# Mutating a minibinder against a phage protein

The target is a phage protein from bacteria.

Target sequence: MTNIVYRIQDADGRGPWKLGFSRHWVEDRDDHDLLIPWYREFGRVDQRAIVGMHIGCGCRTEEQLRRWFTPTEYARLVEFGYRAVQMEVGRILAESNIQCVFERVRPLRWDVEPFALYEIGVKGVTA

Starting binder: MTLAEIFPNPTLDQLFALLEIGDELIKQGKTESPEFKDIVKFLKDWQDKNEGVIDLQAPKYIR

All structures and binding outcomes here come from prediction, and none has been measured.

## Mutant 1: V40S, Q47N, D55N

Problem: Binder V40 packs against target L19, and binder Q47 grazes target R14. Binder D55 salt-bridges target R7 and hydrogen-bonds to target G15, W38 and I55. What do V40S, Q47N and D55N do?

Solution: Predicted affinity falls, and no reliable pose emerges. Losing a hydrophobic contact or the charge facing R7 could each be responsible.

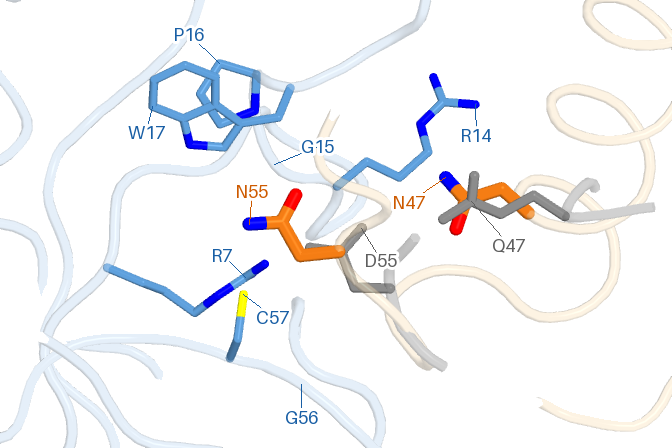
D55N and Q47N near target R7, R14 and G15, with old side chains gray, new ones orange and target residues blue. Dashes in these pictures mark polar contacts in a single prediction; only those that persist from model to model count as bonds in the text.

## Mutant 2: Q47Y

Problem: Binder Q47 only brushes target R14. How does tyrosine fare here?

Solution: Predicted affinity is about unchanged, so the starting design remains the running best. The pose is too uncertain to interpret.

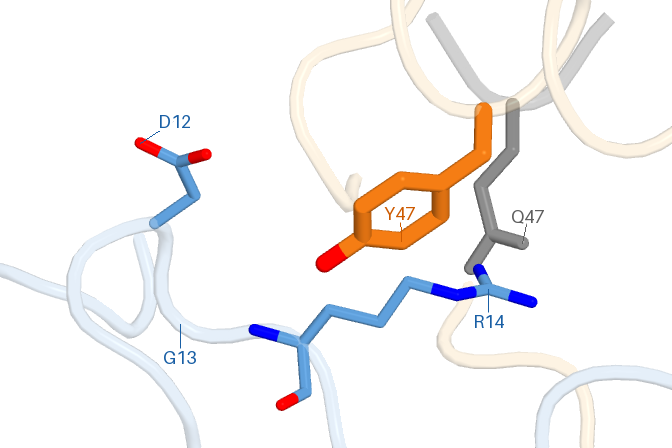
Q47Y beside target D12, G13 and R14.

## Mutant 3: D23N, Q47R, K60D

Problem: Binder D23 pairs with target R40, and binder Q47 skims target R14. Binder K60 lies against target W17, W25, V26, H32 and W68 and salt-bridges E73. What follows from D23N, Q47R and K60D?

Solution: The mutant is predicted to bind more weakly, with no dependable pose. All three mutations alter charge unfavorably for those partners, so any could contribute.

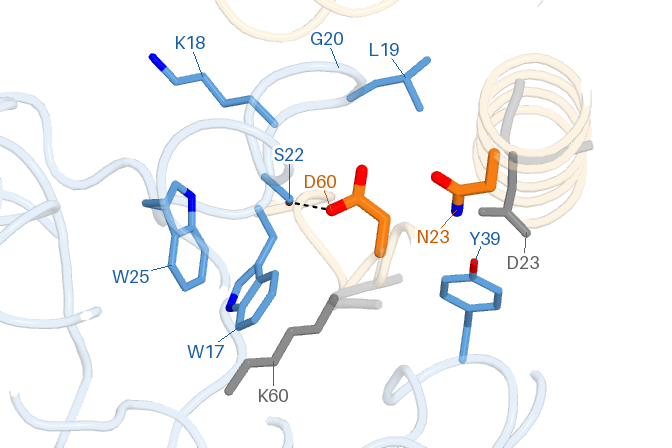
K60D and D23N with target W17, W25 and Y39.

## Mutant 4: F16E, I62L, R63Q

Problem: Binder F16 rests on target W38 and Y39, binder I62 grazes target S22 and R23, and binder R63 pairs with target D28. What happens with F16E, I62L and R63Q?

Solution: Predicted affinity falls, and the binder cannot be placed confidently. Glutamate probably suits the aromatic patch poorly, though its effect is not isolated.

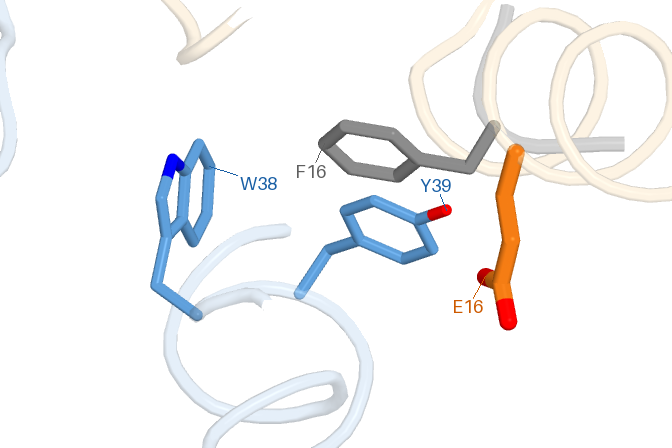
F16E by target W38 and Y39, with the mutant overlaid on the earlier pose.

## Mutant 5: E20Q, D48H

Problem: Binder E20 and D48 form salt bridges with target R40 and R14, respectively. How do E20Q and D48H affect binding?

Solution: Binding is predicted to be weaker, and the pose is unresolved. Removing two acids that face arginines plausibly costs electrostatic attraction.

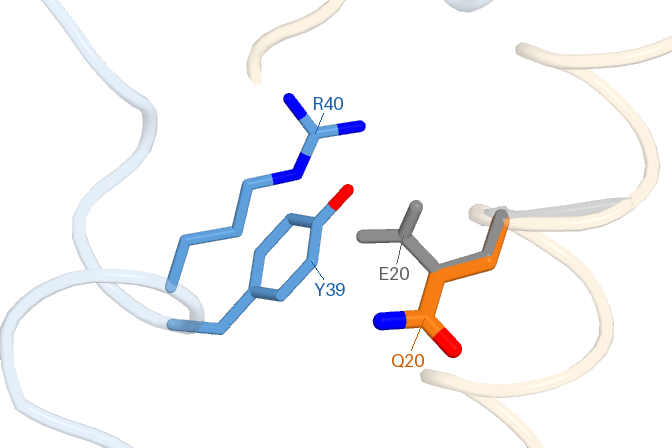
E20Q by target Y39 and R40, with the mutant overlaid on the earlier pose.

## Mutant 6: D23E, A58T, R63K

Problem: Binder D23 and R63 pair with target R40 and D28. Binder A58 touches target L19 and shares a backbone hydrogen bond with target W17. What do D23E, A58T and R63K change?

Solution: Predicted affinity holds roughly level, and the running best stays. Both salt bridges and the backbone bond disappear, while T58 still touches target L19 and binder D13 meets target R44. The lost contacts may be dispensable or compensated.

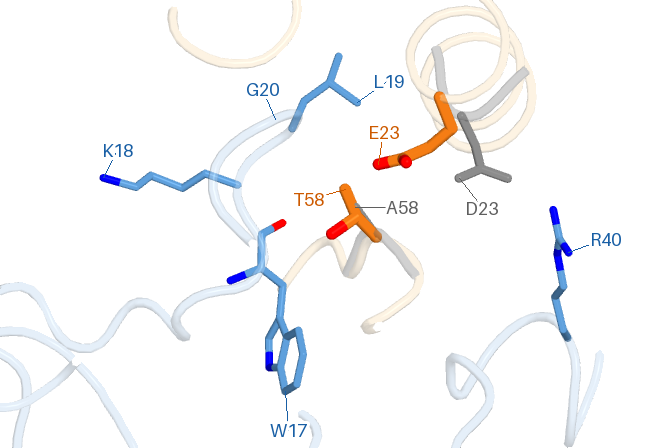
A58T and D23E with target W17, L19 and R40.

## Mutant 7: F16D, E51P, P59S

Problem: Binder F16 contacts target W38 and Y39, binder E51 pairs with target R109, and binder P59 sits on target P37. How does the combination F16D, E51P and P59S fare?

Solution: It is predicted to bind more weakly and has no trustworthy pose. An acid at 16 is again a suspect, but moving a proline could also disturb the loop.

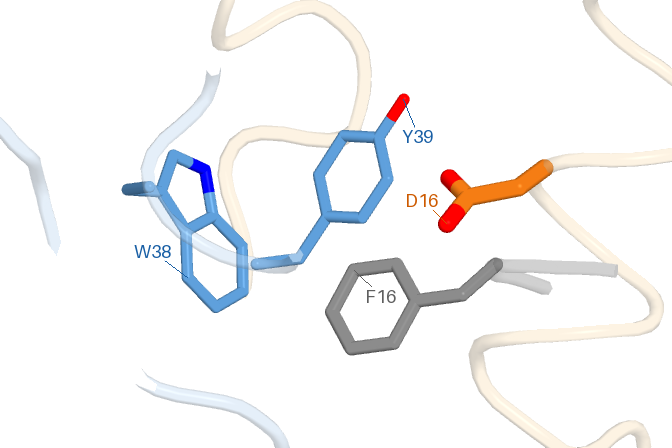
F16D beside target W38 and Y39.

## Mutant 8: V53R

Problem: Binder V53 makes a backbone hydrogen bond with target I55. What does arginine do here?

Solution: Predicted affinity rises, and V53R enters the running best. R53 keeps the bond and packs on target H54, which its longer side chain probably reaches more easily. Binder I39 also meets target L19, although the salt bridges to target R109 and E73 are lost.

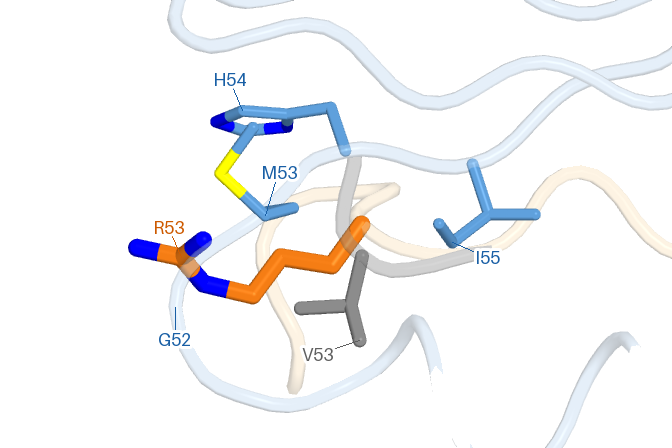
V53R with target G52, H54 and I55.

## Mutant 9: Q47Y

Problem: Binder Q47 still just grazes target R14. What does Q47Y do alongside R53?

Solution: Predicted affinity hardly moves, and the mutation is not kept. Y47 packs on target R14 and binder K60 regains target E73, but binder D48 loses its bridge to R14. These changes may cancel.

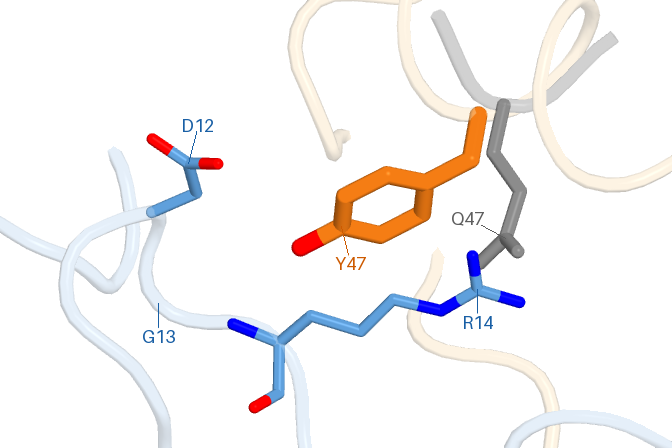
Q47Y near target D12, G13 and R14.

## Mutant 10: F36Y, L43A, D55E

Problem: Binder F36 packs on target L19, which binder L43 brushes. Binder D55 pairs with target R7 and contacts R14, G15 and I55. What comes of F36Y, L43A and D55E?

Solution: The mutant is predicted to bind far more tightly and becomes the running best. Y36 stays on target L19, while A43 makes no lasting contact. E55 keeps the R7 bridge and adds hydrogen bonds with target C57 and W38, and binder L12 and D13 engage target Y39. Glutamate's extra reach may help, but the three mutations share the credit.

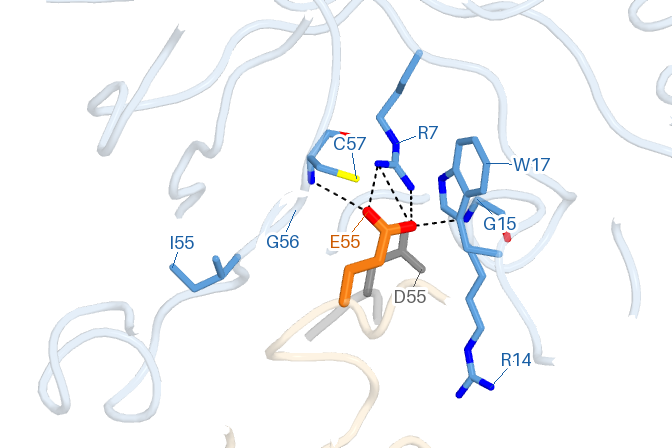
D55E with target R7, G15, I55 and C57.

## Mutant 11: D48Q, E51K, Y61L

Problem: Binder D48 pairs with target R14, and binder E51 has no stable partner. Binder Y61 packs on target V26, H32 and L35 and hydrogen-bonds to R29 and D31. What do D48Q, E51K and Y61L do?

Solution: Predicted affinity falls. Neither Q48 nor K51 holds a contact, and L61 only skims target S22 and V26. Losing the ring's contacts or the salt bridge could explain the drop.

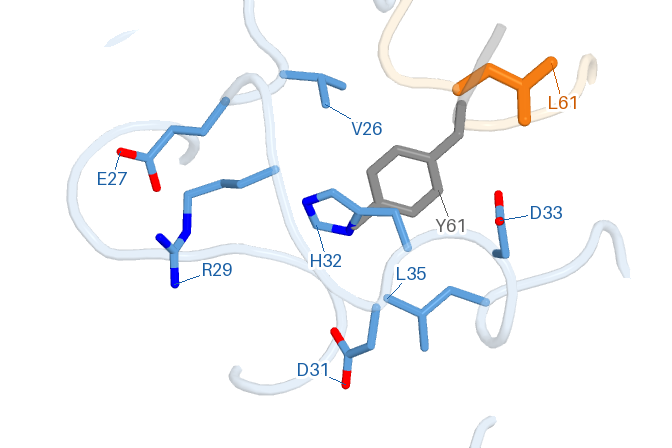
Y61L with target V26, R29, D31, H32 and L35.

## Mutant 12: E20R, I62V

Problem: Binder E20 salt-bridges target R40, and binder I62 lies against target R23. What is the effect of E20R with I62V?

Solution: Predicted affinity falls sharply. R20 bonds to the backbone of target Y39 and R40, binder D23 takes over the bridge, and V62 only grazes target S22. Binder L12 and D13 lose target Y39. The charge reversal may unsettle the first helix, though I62V could contribute.

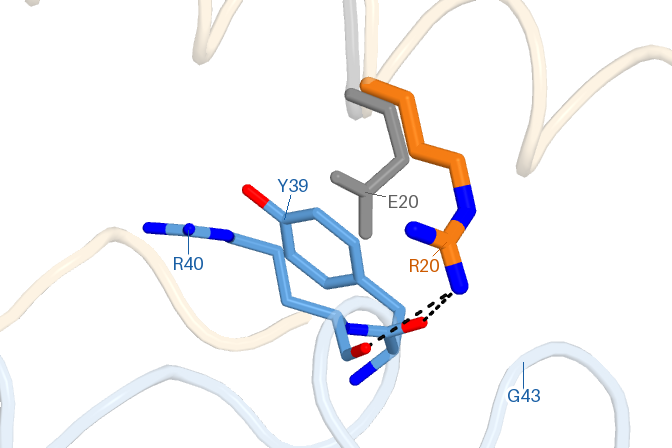
E20R by target Y39 and R40, with the old binder overlaid on the new pose.

## Mutant 13: K60P

Problem: Binder K60 packs on target W17, W25, V26 and W68, bonds to the W68 backbone and pairs with E73. How does proline compare?

Solution: The mutant is predicted to bind much more weakly. The pose shifts, and P60 touches only target H32. Proline probably lacks both the reach to lie along the tryptophans and the charge to engage E73.

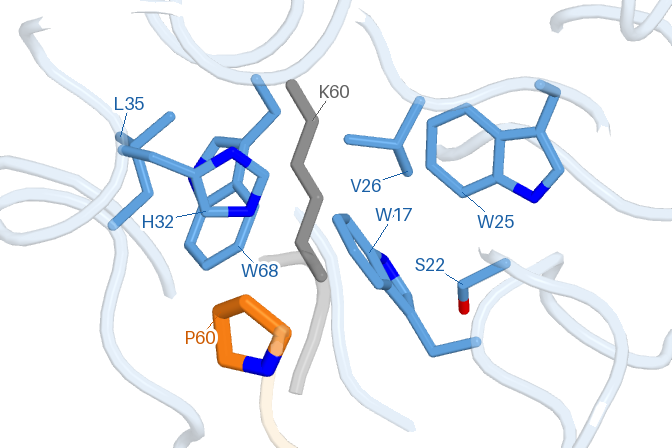
K60P with target W17, W25, H32 and W68.

## Mutant 14: I54S

Problem: Binder I54 packs against target I50 and I55. What happens with serine?

Solution: Predicted affinity falls. S54 scarcely reaches target I55, and binder L12 loses target Y39. A small polar side chain likely leaves the two isoleucines poorly covered.

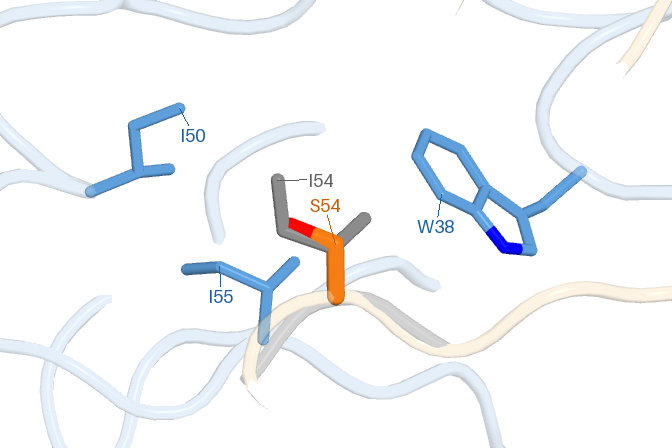
I54S with target W38, I50 and I55.

## Mutant 15: L12F

Problem: Binder L12 rests on target Y39. What does phenylalanine do in its place?

Solution: Weaker binding is predicted. F12 still packs on Y39, so the contacts do not explain the loss.

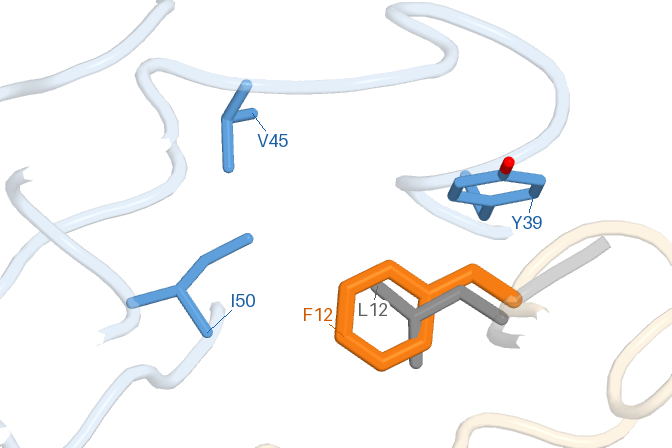
L12F with target Y39, V45 and I50.

## Mutant 16: K44D, Q47Y

Problem: Binder K44 has no steady partner, and binder Q47 now packs on target R14. How do K44D and Q47Y fare together?

Solution: Predicted affinity rises greatly, and both join the running best. D44 salt-bridges target R14 and K18, Y47 packs on R14, and binder D48 gives up its bridge. Q47Y alone changed little in earlier designs, which points to the acid suiting this basic patch, although K44D is never tested alone.

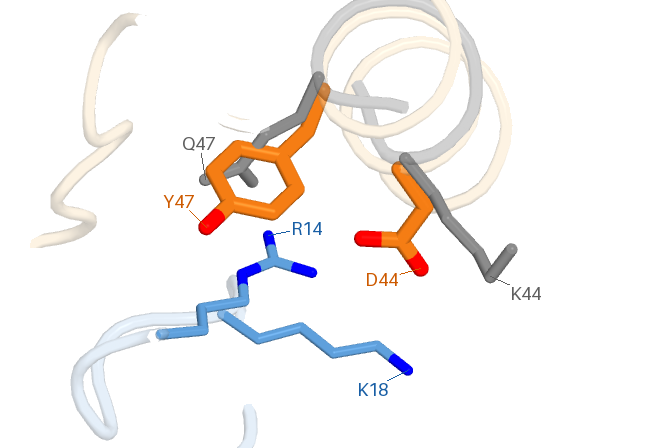
K44D and Q47Y with target R14 and K18.

## Mutant 17: K60P

Problem: Binder K60 still contacts target W17, W25, V26, W68 and E73. What does K60P do alongside D44 and Y47?

Solution: Predicted affinity falls steeply. P60 touches only target P37, suggesting that the gains elsewhere cannot replace lysine's packing and charge.

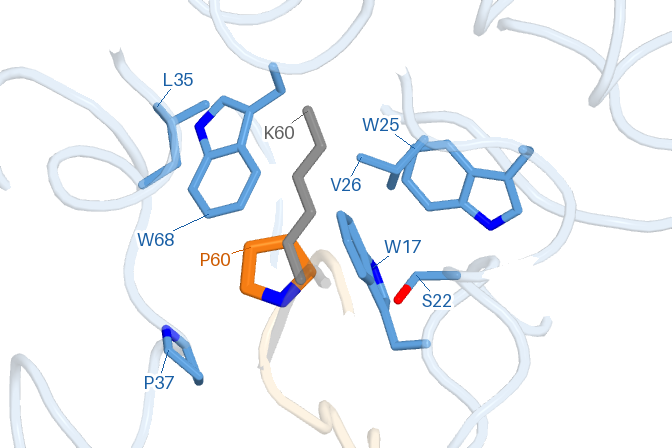
K60P with target W17, W25, P37 and W68.

## Mutant 18: L12P

Problem: Binder L12, in the first helix, packs on target Y39. How does proline fare there?

Solution: This mutant is predicted to bind far more weakly. P12 makes no persistent contact, so it probably forfeits the packing and may also distort the helix.

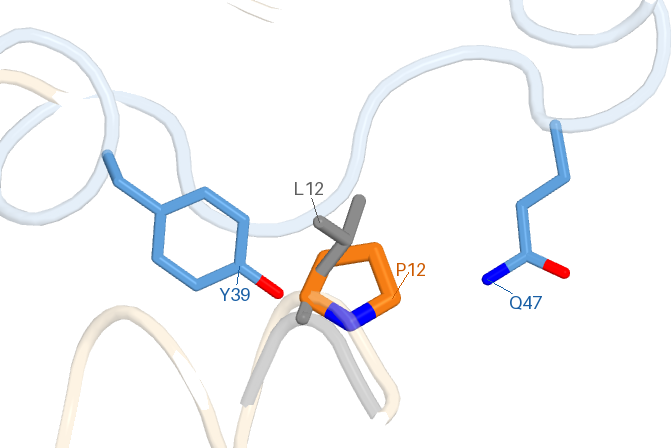
L12P with target Y39 and Q47.

## The overall best design

Mutant 16 is the overall best, carrying F36Y, L43A, K44D, Q47Y, V53R and D55E. It is predicted to bind far more tightly than the starting binder, with a confidently modelled interface.

Final binder: MTLAEIFPNPTLDQLFALLEIGDELIKQGKTESPEYKDIVKFADDWYDKNEGRIELQAPKYIR

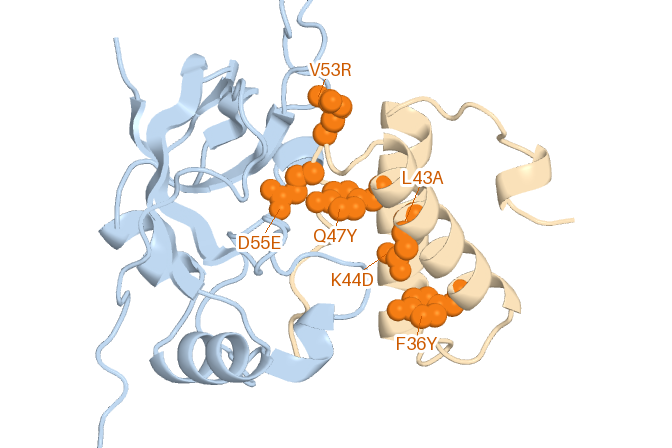
The whole final complex, with the target pale blue, the binder pale orange and the mutated side chains as orange spheres.

## What this target wants from a binder

The predictions favor acids facing the target's basic residues: binder E20 at R40, D44 at R14 and K18, and E55 at R7. They also favor nonpolar packing, with binder L12 and F16 on the target's W38 and Y39 patch, I54 on target I55, and binder L19, I26, Y36, I39 and V40 around target L19.

In the binder's final loop, the favored arrangement has R53 against target H54, backbone pairing with target I55 and W17, and Q57 and P59 on target P37. Binder K60 supplies a long, positive side chain that runs past target W17 and W25 and reaches E73.

Single mutations argue against proline at binder positions 12 and 60, phenylalanine at 12 and serine at 54. Combined mutations suggest, less firmly, avoiding acids at 16 and 60, leucine at 61, and loss of the negative charge at 20 or 55.